Fitting a helical minibinder to a beta-sheet face

An exposed beta sheet asks a binder to cover nonpolar side chains while satisfying the hydroxyls, charges and backbone groups among them. The site on 2-C-methyl-D-erythritol 2,4-cyclodiphosphate synthase posed this problem for a two-helix binder of 66 residues.

Target sequence: MFATGIGYDVHCLVEGRPLVLGGVTFDYPLGLEGHSDADVLCHAIADAILGAAGEPDIGHLFPNTDESIRGISSLEILRRVRAVLDERGHVLNTIDSTLIAEAPKIGPHLMAMKENIAGALGLPPGHVGIKATTNEKLGFLGRGEGIAAMAVAAIERQ

Starting binder: GRLEQLQRLYRTAEGMERYMQEMLAAARRTGRDDEEAIAAKESMIRVIQAAKRAIEREIAEARAAQ

Folding the sequences together gives this model.
């Protein structure tokens, strides 16, 4: 049976943190706030996959109070999410996602991000879609105060 | 249970769809987005709409199993 999940995540941009998106560290003066590496794209993808599987979201599985995961790479979070699917006998099929950011430009890094995420999830890179757009200068995202991501995942539930 | 999770997922997808449709309309009014940024919004709307149809089928299946 095919199942679909959708995920959304948003993090504030702050000084003193590296900006990590899709496992790539960007050359940018601000980074995303969070307990992990705060990779908003990986988090949205993780939630989409978990939602398709009927599992608790990333915040339940990787709570901010768990010191053992402090600073964890979000690519490792994706590997653990894939392991949850494997335990259930589910098969991950495709991922499509969109980053919402006024800056920095994402395009130069898209292939590296796809390769990182596909590698962590055990998918062909062609099964991982990543696009980027702006929030039209509207709201806190449009003011450059945060970055958001949306993701959709398709799985086969066995 | 699973039906409640699916219903929440569907409402989230509705919100995301409406949000992206509003951003696409804003982009078209201002003309500030390049073609790639417009295409990204259009593509994500289509992906969300397909996801909503799939979630609706799962809701129907979950109700039939109750």

The binder's helices lay across the target's Ile6, Thr98, Met150 and Val152, and its connecting loop sat beside the target's polar stretch from Thr133 to Glu136. All structures and shifts in binding were computed, and none was checked by experiment. Each variant was made from and compared with the template, the best design up to that point.

The first variant had histidine in place of Gln5 and tyrosine in place of Ala37. Computed binding fell steeply, and no reliable pose emerged. In helix 2, Ala37 had made a backbone hydrogen bond to the target's Thr133, where a ring may not have fitted, while Gln5 had only grazed the target's Gly54.

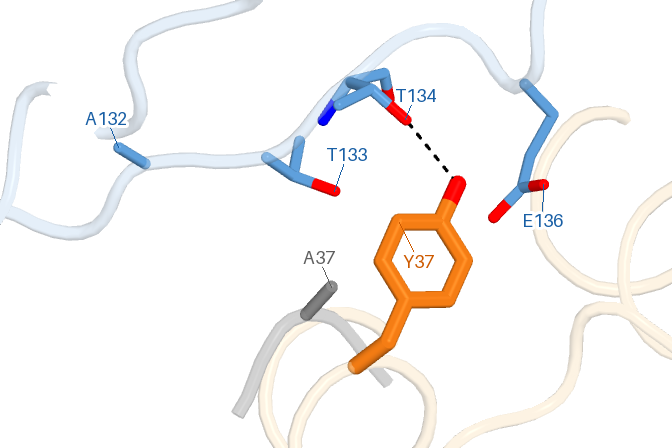
Tyrosine (orange) in place of Ala37 (gray), with target residues Ala132, Thr133, Thr134 and Glu136 in blue. In every panel, a dashed line is a polar contact in that particular model; the text counts only contacts that most of the models share.

With phenylalanine in place of Tyr19 and leucine in place of Ala54, the design was far less likely to bind, by the model. Tyr19, in helix 1, had rested on the target's Met150 and hydrogen-bonded to its Asn135. Phenylalanine lacks the hydroxyl for that bond, and leucine added bulk near the target's Thr4. Without a dependable pose, either remained suspect.

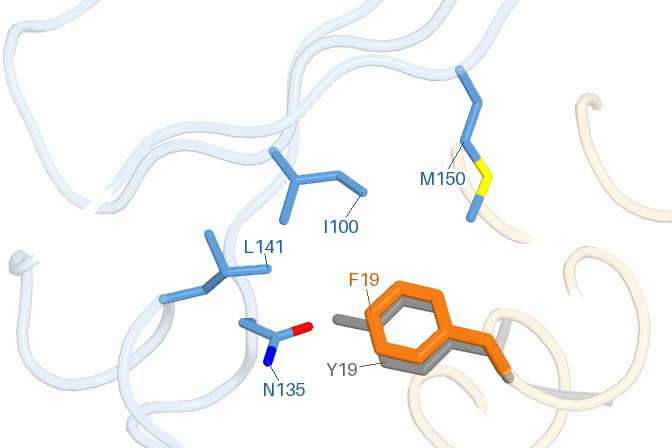
Phenylalanine in place of Tyr19, near the target's Asn135 and Met150.

Valine in place of both Leu9 and Ala13 sent computed binding sharply down. Leu9 had covered the target's Gly5 and Ile6, and Ala13 had just reached the latter. The pose was uncertain, but valine is shorter than leucine, wider than alanine and a poorer helix former than either.

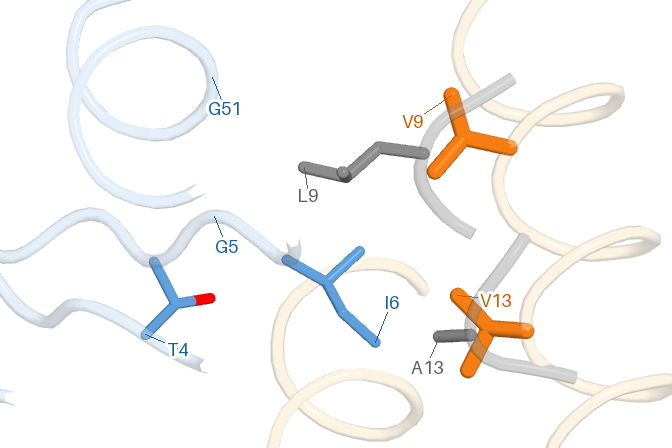
Valines in place of Leu9 and Ala13, near the target's Gly5 and Ile6.

Leucine in place of Asp33 raised computed binding, and this variant became the template. The aspartate, in the binder's loop, had sat near the target's Glu136, whereas leucine made no lasting contact. Relief of charge repulsion may have helped in this setting, even though the binder's Met23, Ala26 and Ala40 lost some packing.

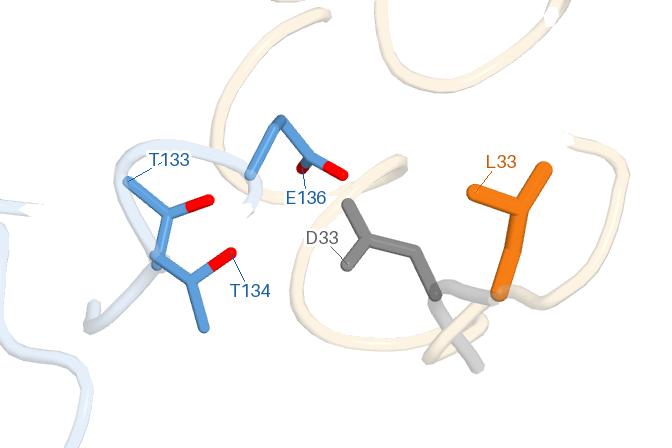
Leucine in place of Asp33, near the target's Thr134 and Glu136.

Alanine in place of Met16, with leucine in place of Lys41, made binding much less likely in the model and left the pose unresolved. Met16 had lain against the target's Ile6 and Met150. Lys41 had hydrogen-bonded to the target's Thr133 and Thr134 backbone and formed a salt bridge with its Glu136. Nonpolar bulk and a polar anchor were removed together, so their costs could not be separated.

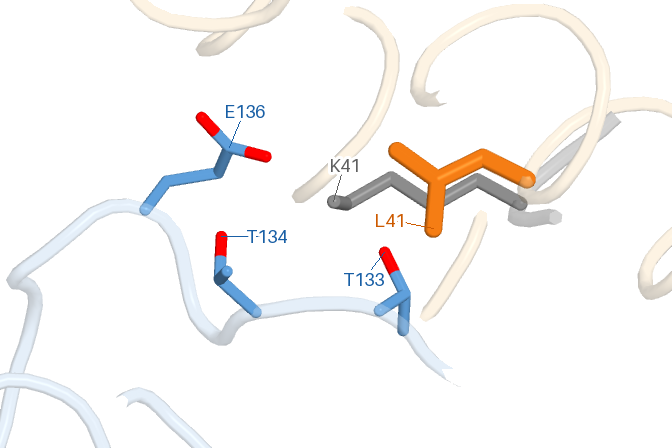
Leucine in place of Lys41, overlaid on the template's pose by the target's Thr133, Thr134 and Glu136.

Glutamate in place of Ala13 lowered computed binding greatly. No trustworthy pose resulted, but the alanine had faced the target's Ile6, and burying a carboxylate in such nonpolar surroundings would probably be costly.

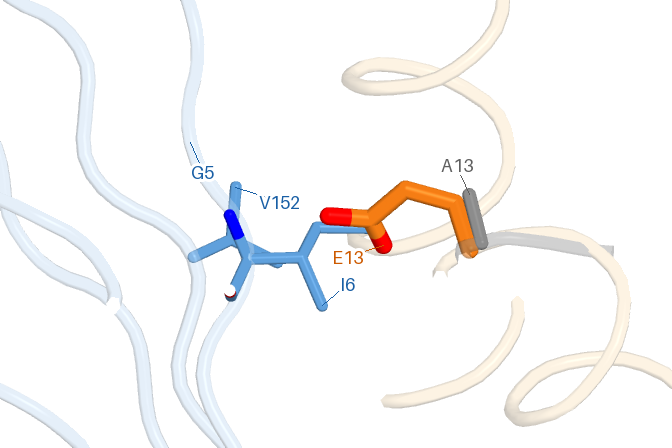
Glutamate in place of Ala13, overlaid on the template's pose by the target's Ile6 and Val152.

Histidine in place of Gln5, with serine in place of Ala54, made the design more likely to bind, by the model. Both old residues had scarcely met the target. His5 lay against the target's Gly51 and Gly54 and hydrogen-bonded to the Gly51 backbone, which a glycine leaves accessible. Ser54 paired its hydroxyl with the target's Thr4. Either could have supplied the gain, and both were carried forward.

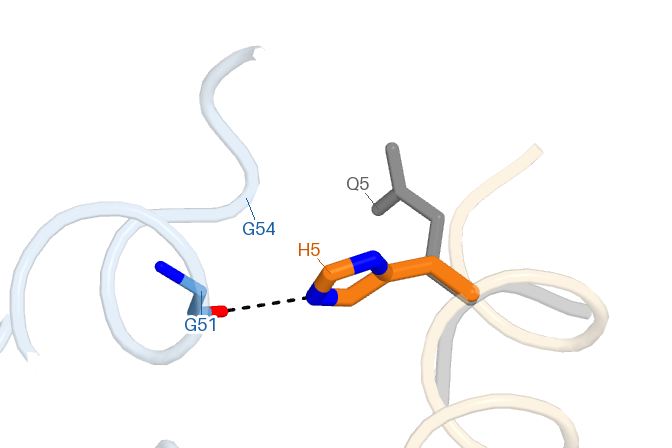
Histidine in place of Gln5, beside the target's Gly51 and Gly54.

Next came glutamine in place of Ser43 and histidine in place of Glu58, and computed binding dropped heavily. Ser43 had touched the target's Lys131, while Glu58 had lain on its Ala3 and hydrogen-bonded to its Thr4 backbone. Either hold of helix 2 may have been disturbed, though no firm pose showed which.

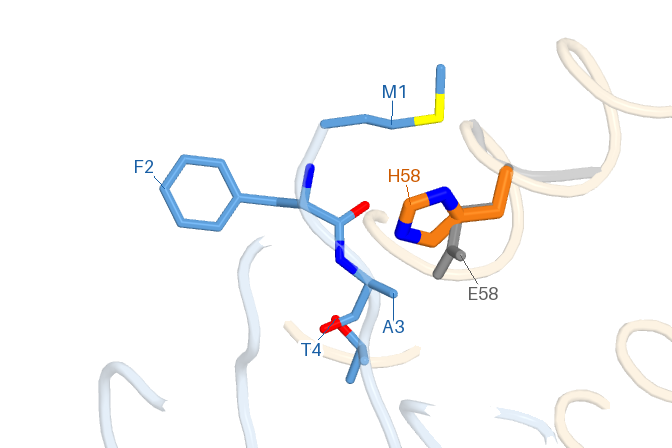
Histidine in place of Glu58, overlaid on the template's pose by the target's Ala3 and Thr4.

A variant with arginine in place of Met16 and lysine in place of Glu61 was far less likely to bind, by the model, and could not be placed reliably. Glu61 had only brushed the target's Met1. A charge over the target's Ile6 and Met150, formerly covered by methionine, was the likelier cause, though it was not tested alone.

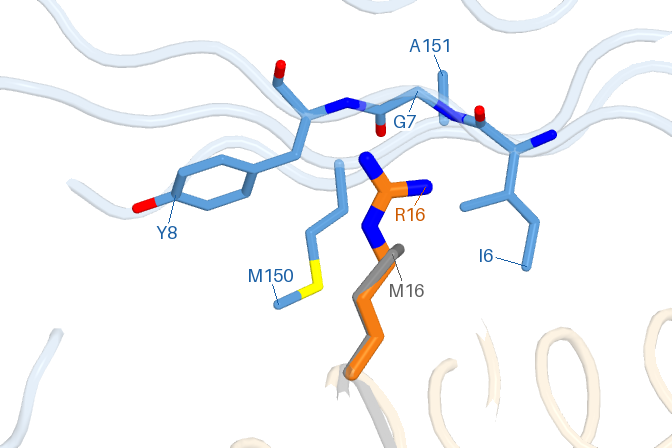
Arginine in place of Met16, overlaid on the template's pose by the target's Ile6 and Met150.

With glutamate in place of Ala40, computed binding went far down. Like the alanine, it only skimmed the target's Ala132 and Thr133, and the binder's Ala37 lost its hydrogen bond and packing with Thr133. The longer side chain seemed to unseat the start of helix 2.

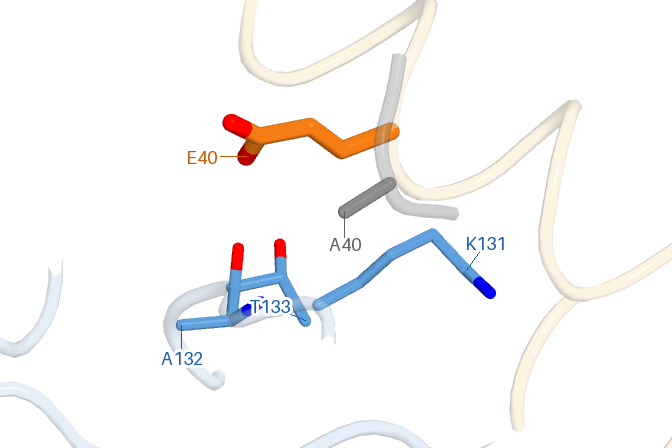
Glutamate in place of Ala40, near the target's Lys131, Ala132 and Thr133.

Tryptophan in place of Ala13 cut computed binding severely and gave no settled pose. Since a charged and an aromatic side chain had each fared badly beside the target's Ile6, lack of room was a simpler explanation than charge alone.

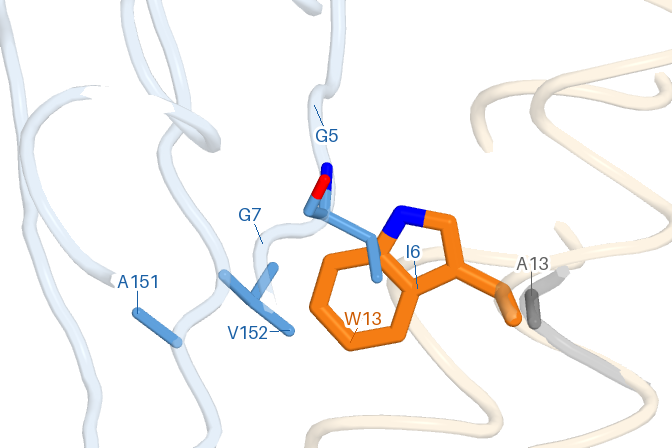
Tryptophan in place of Ala13, overlaid on the template's pose by the target's Ile6 and Val152.

Glutamine in place of Tyr19, with threonine in place of Ala51, left the design much less likely to bind in the model. Gln19 touched the target's Tyr8 and Met150 but lacked the bond to its Asn135. Thr51 lost the close fit that alanine had with the target's Ile6 and Val152. Packing gained elsewhere apparently did not compensate.

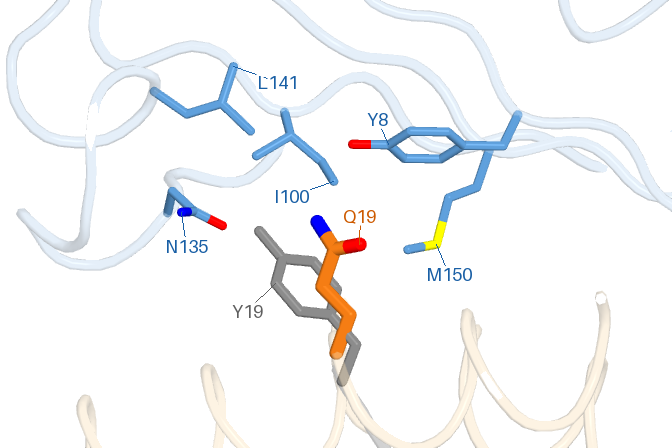
Glutamine in place of Tyr19, near the target's Tyr8, Asn135 and Met150.

When arginine stood in place of Ala13 and phenylalanine in place of Tyr19, computed binding fell a long way. The pose was indeterminate, so crowding at the target's Ile6 and loss of the hydrogen bond to its Asn135 were both plausible causes.

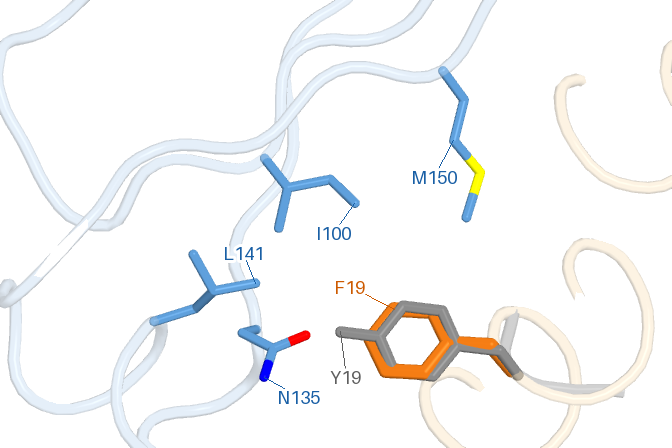
Phenylalanine in place of Tyr19, overlaid on the template's pose by the target's Asn135 and Met150.

Tyrosine in place of Ala27 made binding far less likely, by the model. The alanine, late in helix 1, had sat against the target's Glu136. No convincing pose was found, perhaps because a ring could not occupy a methyl group's space.

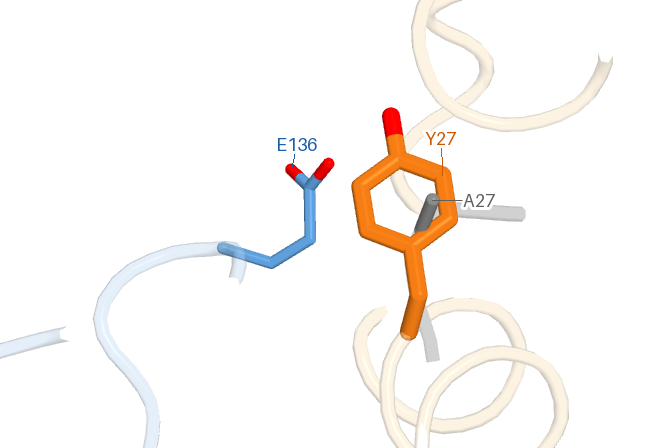
Tyrosine in place of Ala27, beside the target's Glu136.

Glutamine in place of Met23 and arginine in place of Ala51 brought a large fall in computed binding, with no clear pose. Met23 had leaned on the target's Asn135 and Leu138, and Ala51 on its Ile6 and Val152. Both substitutions put polar groups where nonpolar packing had been, which probably suited neither site.

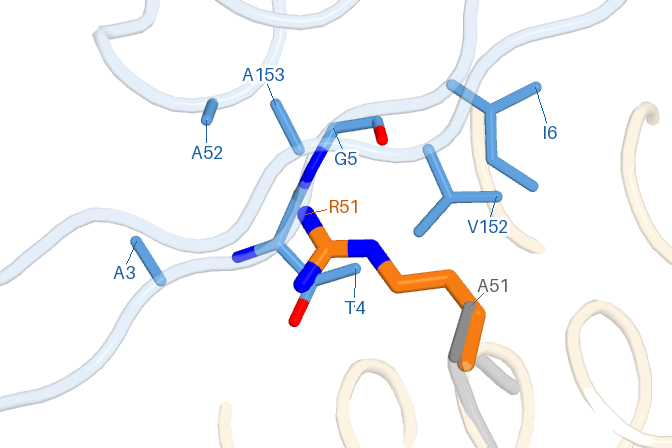
Arginine in place of Ala51, overlaid on the template's pose by the target's Ile6 and Val152.

With valine in place of Ala40 and phenylalanine in place of Ser54, computed binding declined sharply. Val40 pressed on the target's Lys131 and Thr133, and Phe54 reached its Phe2. However, binder positions 54 and 58 lost their hydrogen bonds to the target's Thr4, and the binder's Ala37 lost packing. The added bulk seemed to displace more useful contacts.

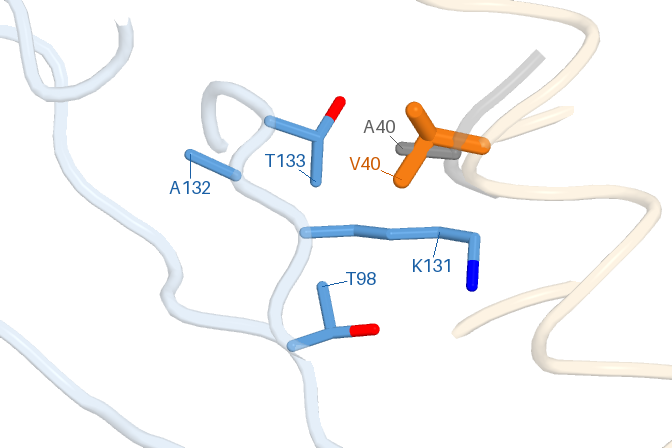
Valine in place of Ala40, near the target's Lys131 and Thr133.

Glutamine in place of Ala40, with histidine in place of Ile55, made the design much less likely to bind, by the model. Both old residues had touched the target only lightly, and the new pose was unreliable, so the contacts offered no explanation. The result did fit a size limit at position 40.

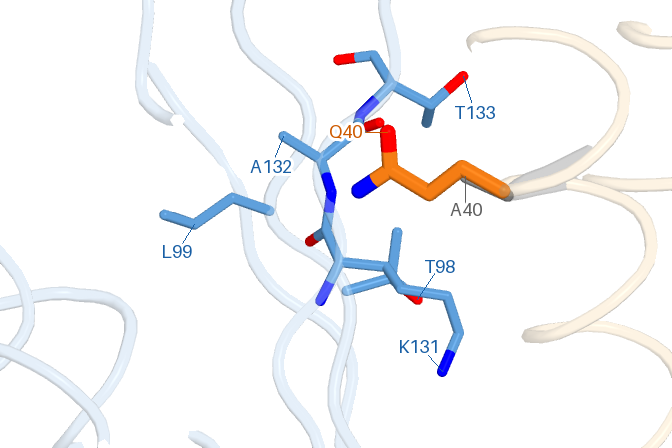
Glutamine in place of Ala40, overlaid on the template's pose by the target's Thr98, Lys131 and Thr133.

Lysine in place of Ala27 drove computed binding far down. It kept the contact with the target's Glu136 and added a salt bridge, but the binder's Ala37 lost its hold on the target's Thr133. As with tyrosine here, size appeared to be the obstacle, despite the complementary charge.

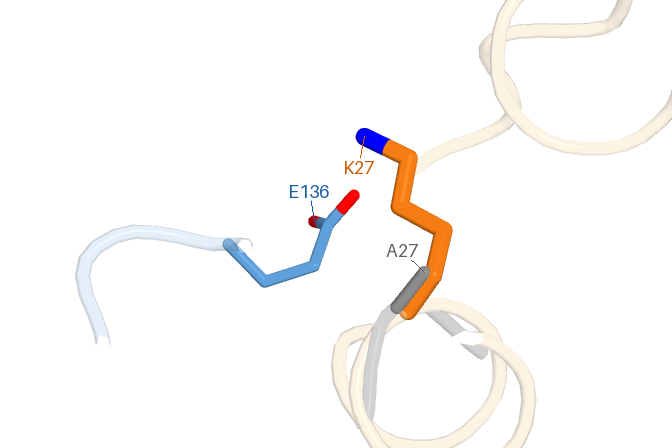
Lysine in place of Ala27, beside the target's Glu136.

With aspartate in place of Leu33 and serine in place of Ala37, computed binding went up, and both were kept. Ser37 retained the backbone hydrogen bond to the target's Thr133 and added bonds to that residue and the Thr134 backbone. The restored Asp33 again lay near the target's Glu136 but now hydrogen-bonded to its Thr134. This network may have outweighed the repulsion, although neither substitution was isolated on this template.

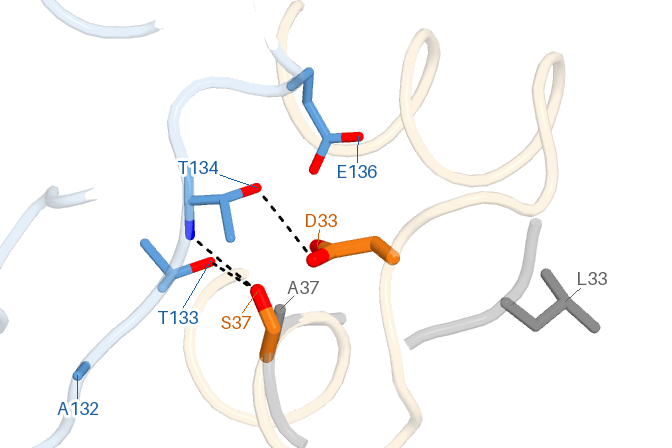
Serine in place of Ala37 and aspartate in place of Leu33, near the target's Thr133, Thr134 and Glu136.

That variant was the best overall. It differed from the start by His5, Ser37 and Ser54, had a confidently predicted interface and was far more likely to bind, by the model.

Final binder: GRLEHLQRLYRTAEGMERYMQEMLAAARRTGRDDEESIAAKESMIRVIQAAKRSIEREIAEARAAQ

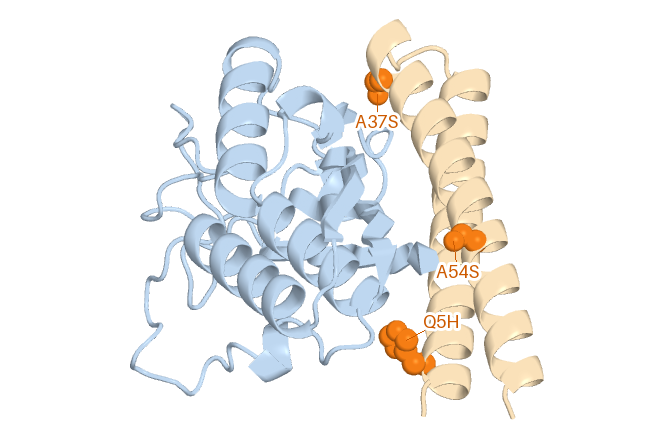
The final complex, with the target pale blue, the binder pale orange and side chains differing from the start as orange spheres.

For this target, the predictions favored a nonpolar center, with the binder's Met16, Met20, Met44, Val47 and Ala51 over the target's Ile6, Thr98, Met150 and Val152. Around it they favored hydrogen bonds: histidine at binder position 5 for the target's Gly51 backbone, tyrosine at 19 for its Asn135, serine at 37 and lysine at 41 for its Thr133 and Thr134, and serine at 54 and glutamate at 58 for its Thr4. These preferences rested on modelled contacts and paired substitutions.

The clearest single substitutions favored keeping alanine at binder positions 13, 27 and 40, where every larger residue tried came with a steep predicted loss. The changes to avoid, by the model, were bulk at those positions, charge over the nonpolar center, and new packing or salt bridges gained at the expense of hydrogen bonds to the target's Thr4 and Thr133.